Interviewer: The target is a MaoC-like domain-containing protein from Pseudomonadota: MTQPLPPIRIGDTLPACEIRITQDMIDVYAAISGDFNPIHVDAQVAAASAFGGTIAHGCIPMEPVFQSIMRWRNSEALPPDTAIRLRYRAPSRPGDVIRSEASVRSERQLEGRRLIEIGFVCLNQRDERVIDGECELTP

The starting nanobody, numbered sequentially along its chain, is: QLQLVESGGGLVQAGGSMRLSCAASGFIGDSLVGWHRQAPGKQRELVAKIFLSLTAYDDSVKGRFTISRDNTKNTVYLQMNSLKVEDTAVYYCAALTAKRGIRSIYWGQGTQVTVSS

A model of the two together, with the target as the first chain:
Amino acid sequence: MTQPLPPIRIGDTLPACEIRITQDMIDVYAAISGDFNPIHVDAQVAAASAFGGTIAHGCIPMEPVFQSIMRWRNSEALPPDTAIRLRYRAPSRPGDVIRSEASVRSERQLEGRRLIEIGFVCLNQRDERVIDGECELTP
Amino acid sequence: QLQLVESGGGLVQAGGSMRLSCAASGFIGDSLVGWHRQAPGKQRELVAKIFLSLTAYDDSVKGRFTISRDNTKNTVYLQMNSLKVEDTAVYYCAALTAKRGIRSIYWGQGTQVTVSS
């Protein structure tokens, strides 16, 4: 048994985490998901597009939020029933550094279980919002 | 060429726990890494996989097994709890990589897990 975690309070901030987006991870995710849209994996097609280069699949820039939750709970995995709602605001590109900012927004009881709502935003290296949303988990 | 070495296998009684490690010779943080298993006379089957922090599990191990990673050590783990005799198998680590648009799959040599009743 690890040491008990500190009490959770509304307004607590989660540890900030970051990831550098790489074409390698985009290409692997294409294979995992089956989403080989040329905007993600074909440099020549993507360069000719309105984006001017390849972009990540929408879920990849979520990774810092997952790392923030795991660090916050001192766990090797996300809680198994974590529910996520997210909104995509801007694309992420190879070379971008995406960081999380997340905090505890609320808590409630459901069938004897404590549910914690985390609000989050992901920002790139230019402080542009790429994703925001909420997740709900059992601590 | 990426090399994967599994460790942590052995003999364990049913109901027990065991932790497998897959050590990679290079960076695997951008890779899909999976644990597969093969029992005698059966086909190799995927048990668990991890990409970044996203995980997925075969239904037979959900709630009992946890895959995790430590990128500072280039290592992926499989924590196996509540082990059953049917979990007896050789467990293999595999990594799917993409370098310069070329996808490759690398396999370890496997580690034996034997669950006794």
């Amino acid at each position: 048994m690890t040491q008990p975690l500190p009490p959770i309070r509304i307004g607590d901030t989660l540890p900030a985490c970051e990831i550098r987006i790489t074409q390698d991870m985009i290409d692997v995710y294409a294979a995992i998901s089956g989403d080989f849209n040329p905007i993600h994996v074909d440099a020549q097609v993507a360069a000719a597009s309105a984006f001017g280069g390849t972009i990540a699949h929408g879920c990849i820039p979520m990774e810092p939020v997952f790392q923030s939750i795991m660090r916050w709970r001192n766990s090797e995995a996300l809680p198994p029933d974590t529910a996520i709602r997210l909104r995509y605001r801007a694309p992420s590109r190879p070379g971008d550094v995406i960081r999380s900012e997340a905090s505890v927004r609320s808590e409630r009881q459901l069938e004897g279980r404590r549910l914690i709502e985390i609000g989050f935003v992901c920002l790139n290296q230019r402080d542009e919002r790429v994703i925001d949303g909420e997740c709900e988990l059992t601590p | 060429q990426l090399q994967l070495v599994e460790s942590g296998g052995g003999l364990v009684q049913a109901g027990g726990s065991m932790r497998l490690s897959c050590a990679a010779s290079g960076f695997i943080g951008d890779s899909l890494v999976g644990w597969h298993r093969q029992a005698p006379g059966k086909q190799r089957e995927l048990v668990a996989k991890i990409f970044l922090s996203l995980t997925a599990y075969d239904d037979s191990v959900k709630g009992r097994f946890t895959i995790s990673r430590d990128n500072t050590k280039n290592t992926v783990y499989l924590q196996m709890n509540s082990l059953k005799v049917e979990d007896t198998a050789v467990y293999y680590c595999a990594a799917l990589t993409a370098k310069r648009g070329i996808r490759s799959i690398y396999w370890g040599q496997g580690t034996q897990v034997t669950v006794s009743s």

All structures and effects on binding here are a prediction model's estimates, not measurements.

Would the binder mutant R103L bind the target better or worse than the starting design?

Designer: Neither; it is predicted to bind about the same. In CDR3, R103 only grazes the target's A31, while leucine rests against both V28 and A31. Other packing shifts too, and the binder's K99 loses its salt bridge to target D24, so the changes may cancel. The starting sequence remains the working design.

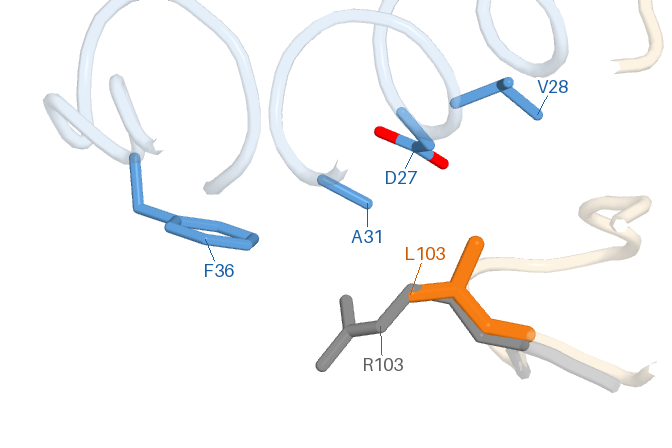
R103L is shown with the old side chain in gray, the new one in orange, and target residues D27, V28, A31 and F36 in blue. These views use one predicted model apiece and draw its polar contacts as dashes; the text counts only contacts that most of the models share.

Interviewer: Does the S53Y mutant bind more tightly than the working design?

Designer: No, it is predicted to bind far less tightly. This CDR2 serine hydrogen-bonds to target E63 through both backbone and side chain, and lies against F66. Tyrosine keeps the backbone bond and reaches the target's C59 and M62, but gives up the side-chain bond to E63. A small hydroxyl group seems to suit this spot better than a large ring, so serine stays.

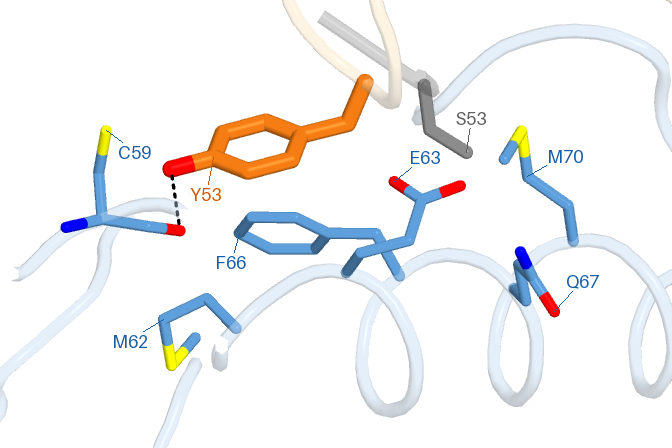
S53Y is shown with target residues C59, M62, E63 and F66.

Interviewer: Does F51Y+R103F favour or disfavour binding?

Designer: In the prediction, it does neither. F51 in CDR2 sits on a hydrophobic helical patch formed by the target's M25, V28, Y29 and I32. Tyrosine preserves that packing and adds a hydrogen bond to the backbone of M25. The binder's new F103 meets target D27 and A31, while its A98 loses touch with D27. Neither replacement is tested alone, and neither is kept.

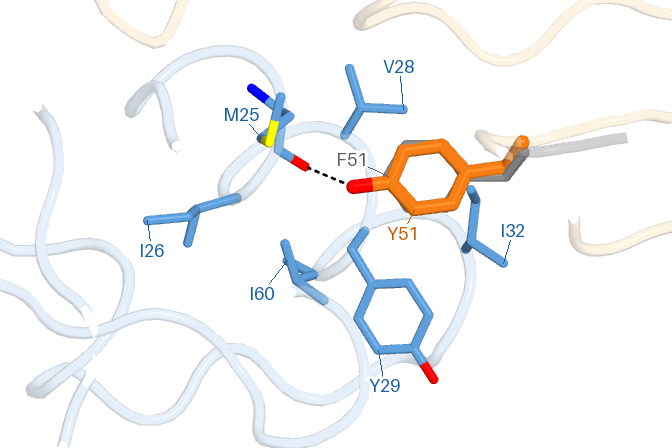
F51Y is shown with target residues M25, V28, Y29 and I32.

Interviewer: Gain, loss or no change from L32M?

Designer: A predicted gain. This CDR1 position touches the target's I32 with either side chain. Unbranched, flexible methionine may settle there more easily, but the contacts themselves don't explain the difference. L32M enters the working design.

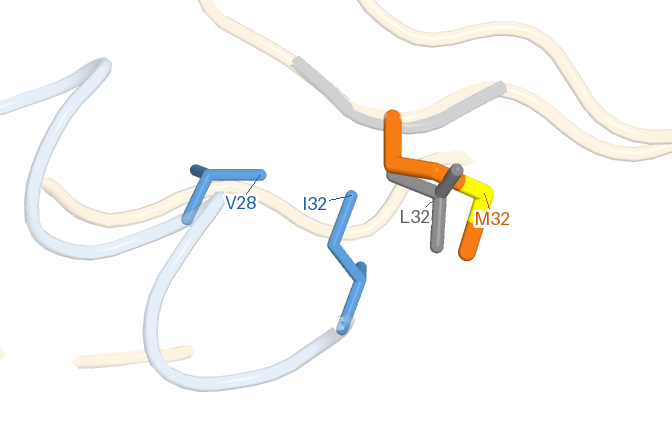
L32M is shown with target residues V28 and I32.

Interviewer: Does M32L+R100G weaken or strengthen the association?

Designer: It is expected to weaken it. The restored leucine still meets target I32, and CDR3 position 100 only brushes target D24 as either arginine or glycine. Undoing the previous gain could account for the loss, so the effect of glycine is unclear. The working design keeps M32 and R100.

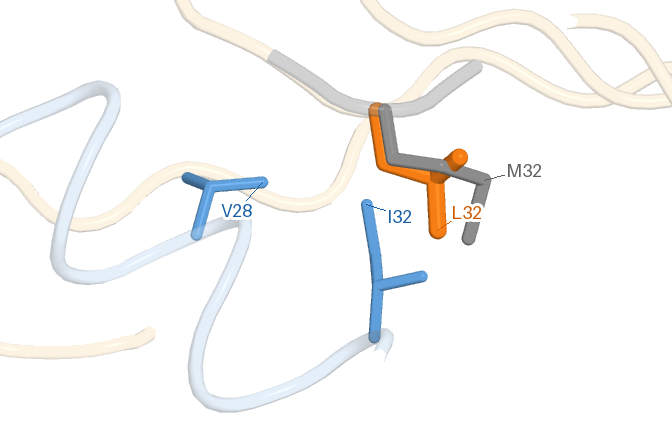
M32L is shown with target residues V28 and I32.

Interviewer: Would A98N bind better or worse than the working design?

Designer: Worse, by the prediction. A98 in CDR3 lies against the target's D27. Asparagine keeps that contact and adds a hydrogen bond to it, while the binder's D30 stops packing against target D24. The new bond may not repay the cost of fitting in a larger polar group and stripping away its water. Alanine stays.

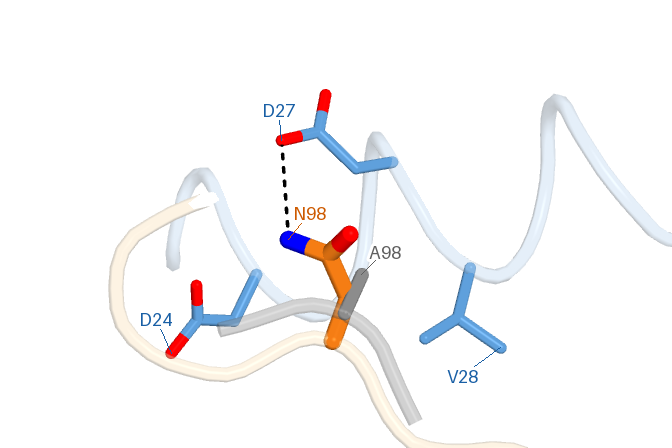
A98N is shown with target residues D24, D27 and V28.

Interviewer: With M32 in place, does R103L bind more tightly than the working design?

Designer: No, it is modelled as binding about as tightly. Here the arginine rests on target F36, and leucine trades that for V28 and A31. The binder's A98 shifts from target D27 to D24, and its D30 loses packing against D24. This looks like an even exchange, and R103 is retained.

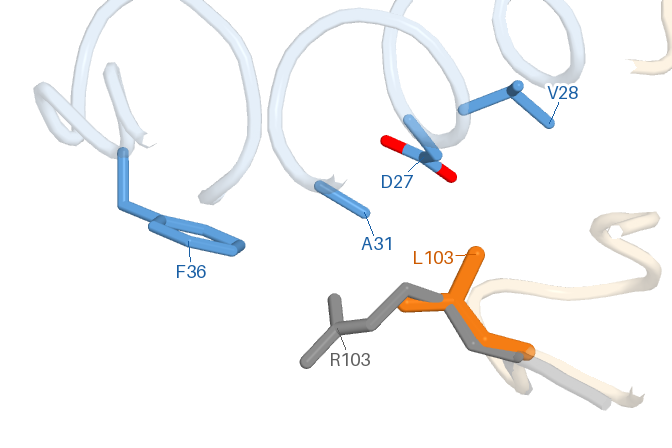
R103L is shown with target residues D27, V28, A31 and F36.

Interviewer: Is binding favoured or disfavoured by S53K?

Designer: It is predicted to be strongly disfavoured. In the working design, serine hydrogen-bonds to target E63 and nestles against F66 and M70. The lysine mutant cannot be placed reliably on the target, so there are no new contacts to interpret. A positive charge might look attractive beside glutamate, but lysine may simply be too long for this site. It is dropped.

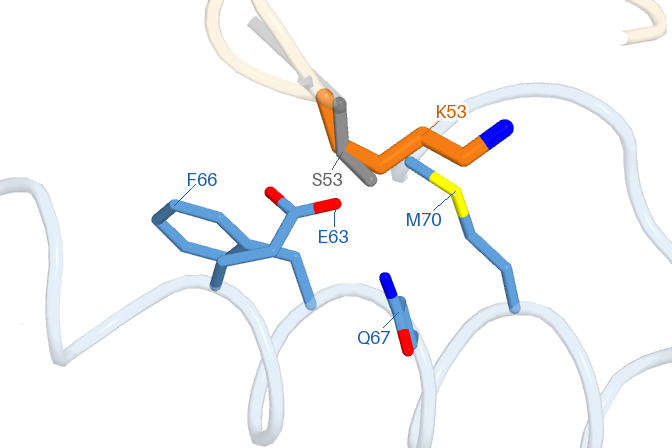
S53K is shown with target residues E63, F66, Q67 and M70.

Interviewer: Is D30V+S53Y a gain, a loss or no change?

Designer: A large computed loss. D30 in CDR1 hydrogen-bonds to the target's T22 and touches D24 and M25; valine keeps only the M25 contact. The binder's Y53 spreads across target E63, F66, Q67 and M70, again without serine's side-chain bond. The salt bridge from binder K99 to target D24 also goes. S53Y did badly alone, so valine's share is uncertain. Neither is carried forward.

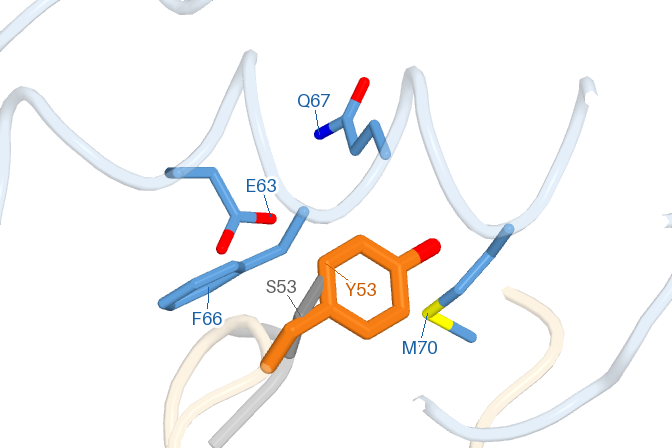
S53Y is shown with target residues E63, F66, Q67 and M70.

Interviewer: Does L52H weaken or strengthen the association?

Designer: It greatly weakens the predicted association. L52 in CDR2 contacts the target's I19 and E63. Histidine retains only E63, and the binder's K99 loses its bridge to target D24. The more polar ring is probably a poor substitute for leucine against a hydrophobic isoleucine. Leucine stays.

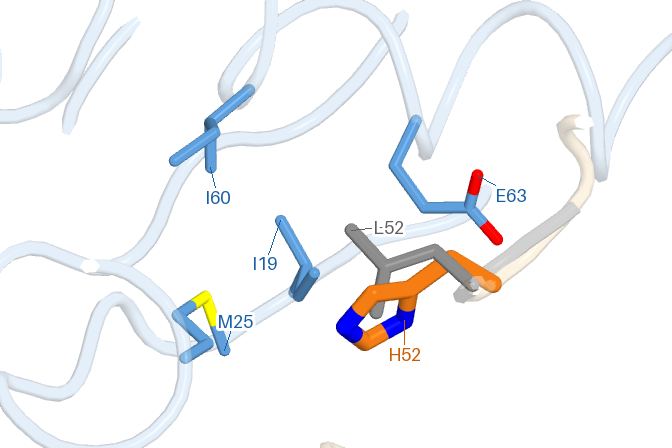
L52H is shown with target residues I19, M25, I60 and E63.

Interviewer: Would D30Y bind better or worse?

Designer: It is predicted to bind worse. Tyrosine removes a negative charge close to the target's D24 and still touches M25. However, the hydrogen bond to target T22 disappears, as does the bridge from binder K99 to target D24. Those polar interactions seem to be worth more than relief from charge repulsion, and the working design keeps D30.

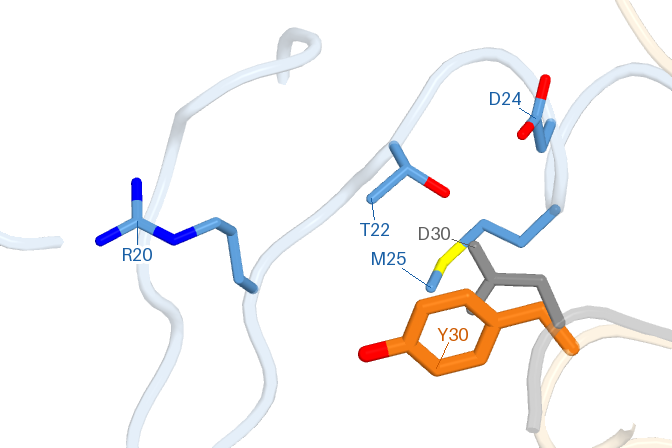
D30Y is shown with target residues R20, T22, D24 and M25.

Interviewer: Does A98R bind more tightly than the working design?

Designer: No, far less tightly in the model. Arginine extends alanine's contact with target D27 to V28, and the binder's L54 picks up target Y29, but the new charge forms no salt bridge. Together with the asparagine result, this suggests that the position has little room to spare. Alanine is retained.

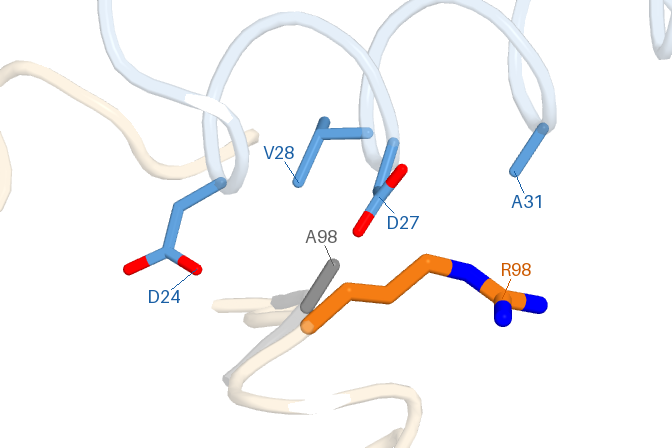
A98R is shown with target residues D24, D27, V28 and A31.

Interviewer: Does G101K+I105T favour or disfavour binding?

Designer: It is predicted to favour binding. Both replacements are in CDR3. Glycine hardly reaches the target's D27, whereas lysine lies against it, forms a salt bridge with it and hydrogen-bonds to the backbone of target V41. Binder position 105 has no consistent target contact before or after. The new contacts belong to lysine, but no mutant separates the two replacements, so the gain is credited to the pair. Both join the working design.

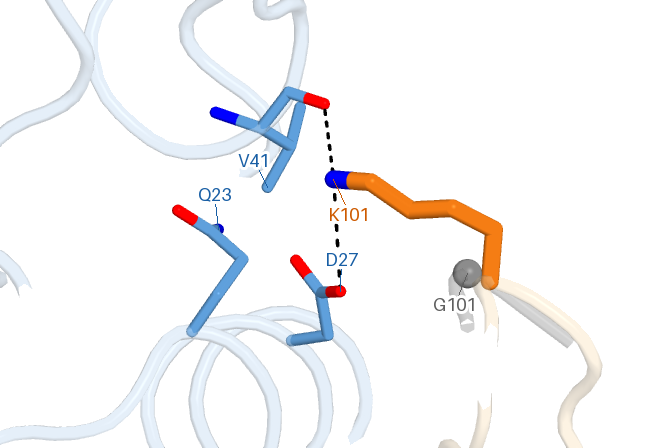
G101K is shown with target residues Q23, D27 and V41.

Interviewer: Gain, loss or no change from K99N?

Designer: A predicted loss. This CDR3 lysine forms a salt bridge with target D24, which the shorter, neutral asparagine only skims. The binder's K101 also loses its packing and salt bridge with target D27, so the replacement may disturb how the loop sits on this acidic patch. K99 stays.

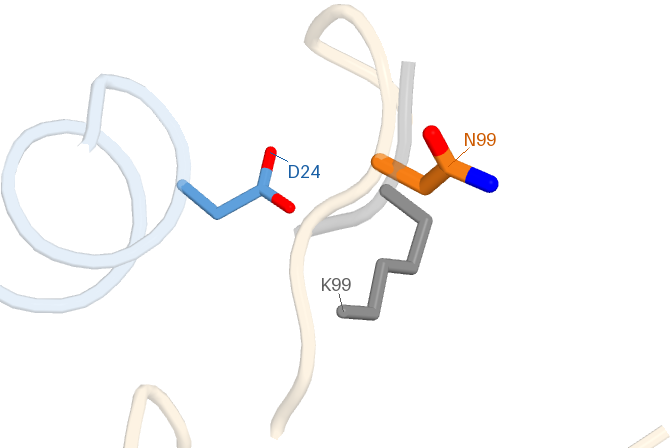
K99N is shown with target residue D24.

Interviewer: Does M32E weaken or strengthen the association?

Designer: It strengthens the modelled association. Glutamate touches the target's I32 just as methionine does, and gains no salt bridge or hydrogen bond with the target, so the contacts leave the result unexplained. Both side chains are slimmer than leucine near the backbone, which might matter. E32 goes into the working design.

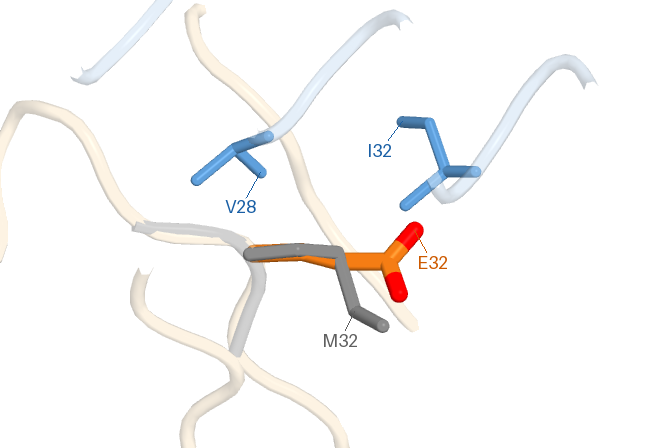
M32E is shown with target residues V28 and I32.

Interviewer: Which design comes out best overall?

Designer: The one carrying L32E+G101K+I105T relative to the start. It is predicted to bind far better than the starting design, and its interface is modelled with confidence. Its sequence is: QLQLVESGGGLVQAGGSMRLSCAASGFIGDSEVGWHRQAPGKQRELVAKIFLSLTAYDDSVKGRFTISRDNTKNTVYLQMNSLKVEDTAVYYCAALTAKRKIRSTYWGQGTQVTVSS

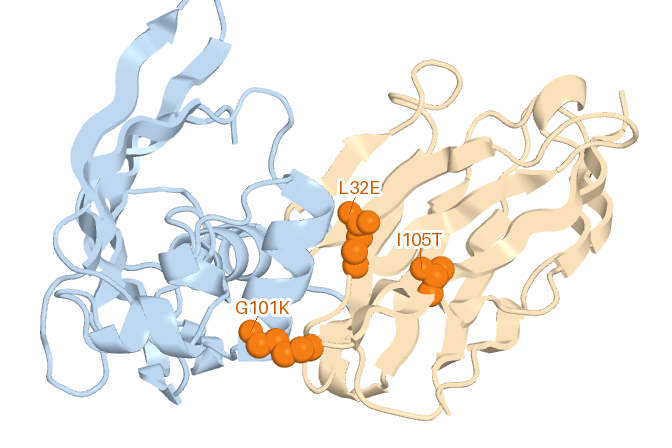
The whole final complex is shown with the target in pale blue, the binder in pale orange, and the side chains changed by L32E+G101K+I105T as orange spheres.

Interviewer: What does this target want from a binder?

Designer: The predictions favour a closely fitted CDR2. That means an aromatic ring at binder position 51, over the target's M25, V28, Y29 and I32; leucine at 52, reaching target I19; and a small serine at 53, hydrogen-bonding to target E63. The binder's L54 against target F66, and its framework R19 and S68 against target E76, also form part of the interface, though none of them is varied.

Around the target's acidic D24 and D27, the predictions favour a small alanine at binder position 98 and lysine at 99, although that lysine's salt bridge is absent from the final model. They also favour lysine at 101, tested only alongside threonine at 105. In CDR1, they prefer aspartate at 30, bonded to target T22, and at 32 they rank glutamate over methionine over leucine. Binder position 103 appears tolerant.

They argue against bulky side chains at binder positions 53 and 98, histidine at 52, tyrosine at 30 and asparagine at 99. Extra contacts alone are a poor guide to predicted binding here, especially where a small residue already seems to fit.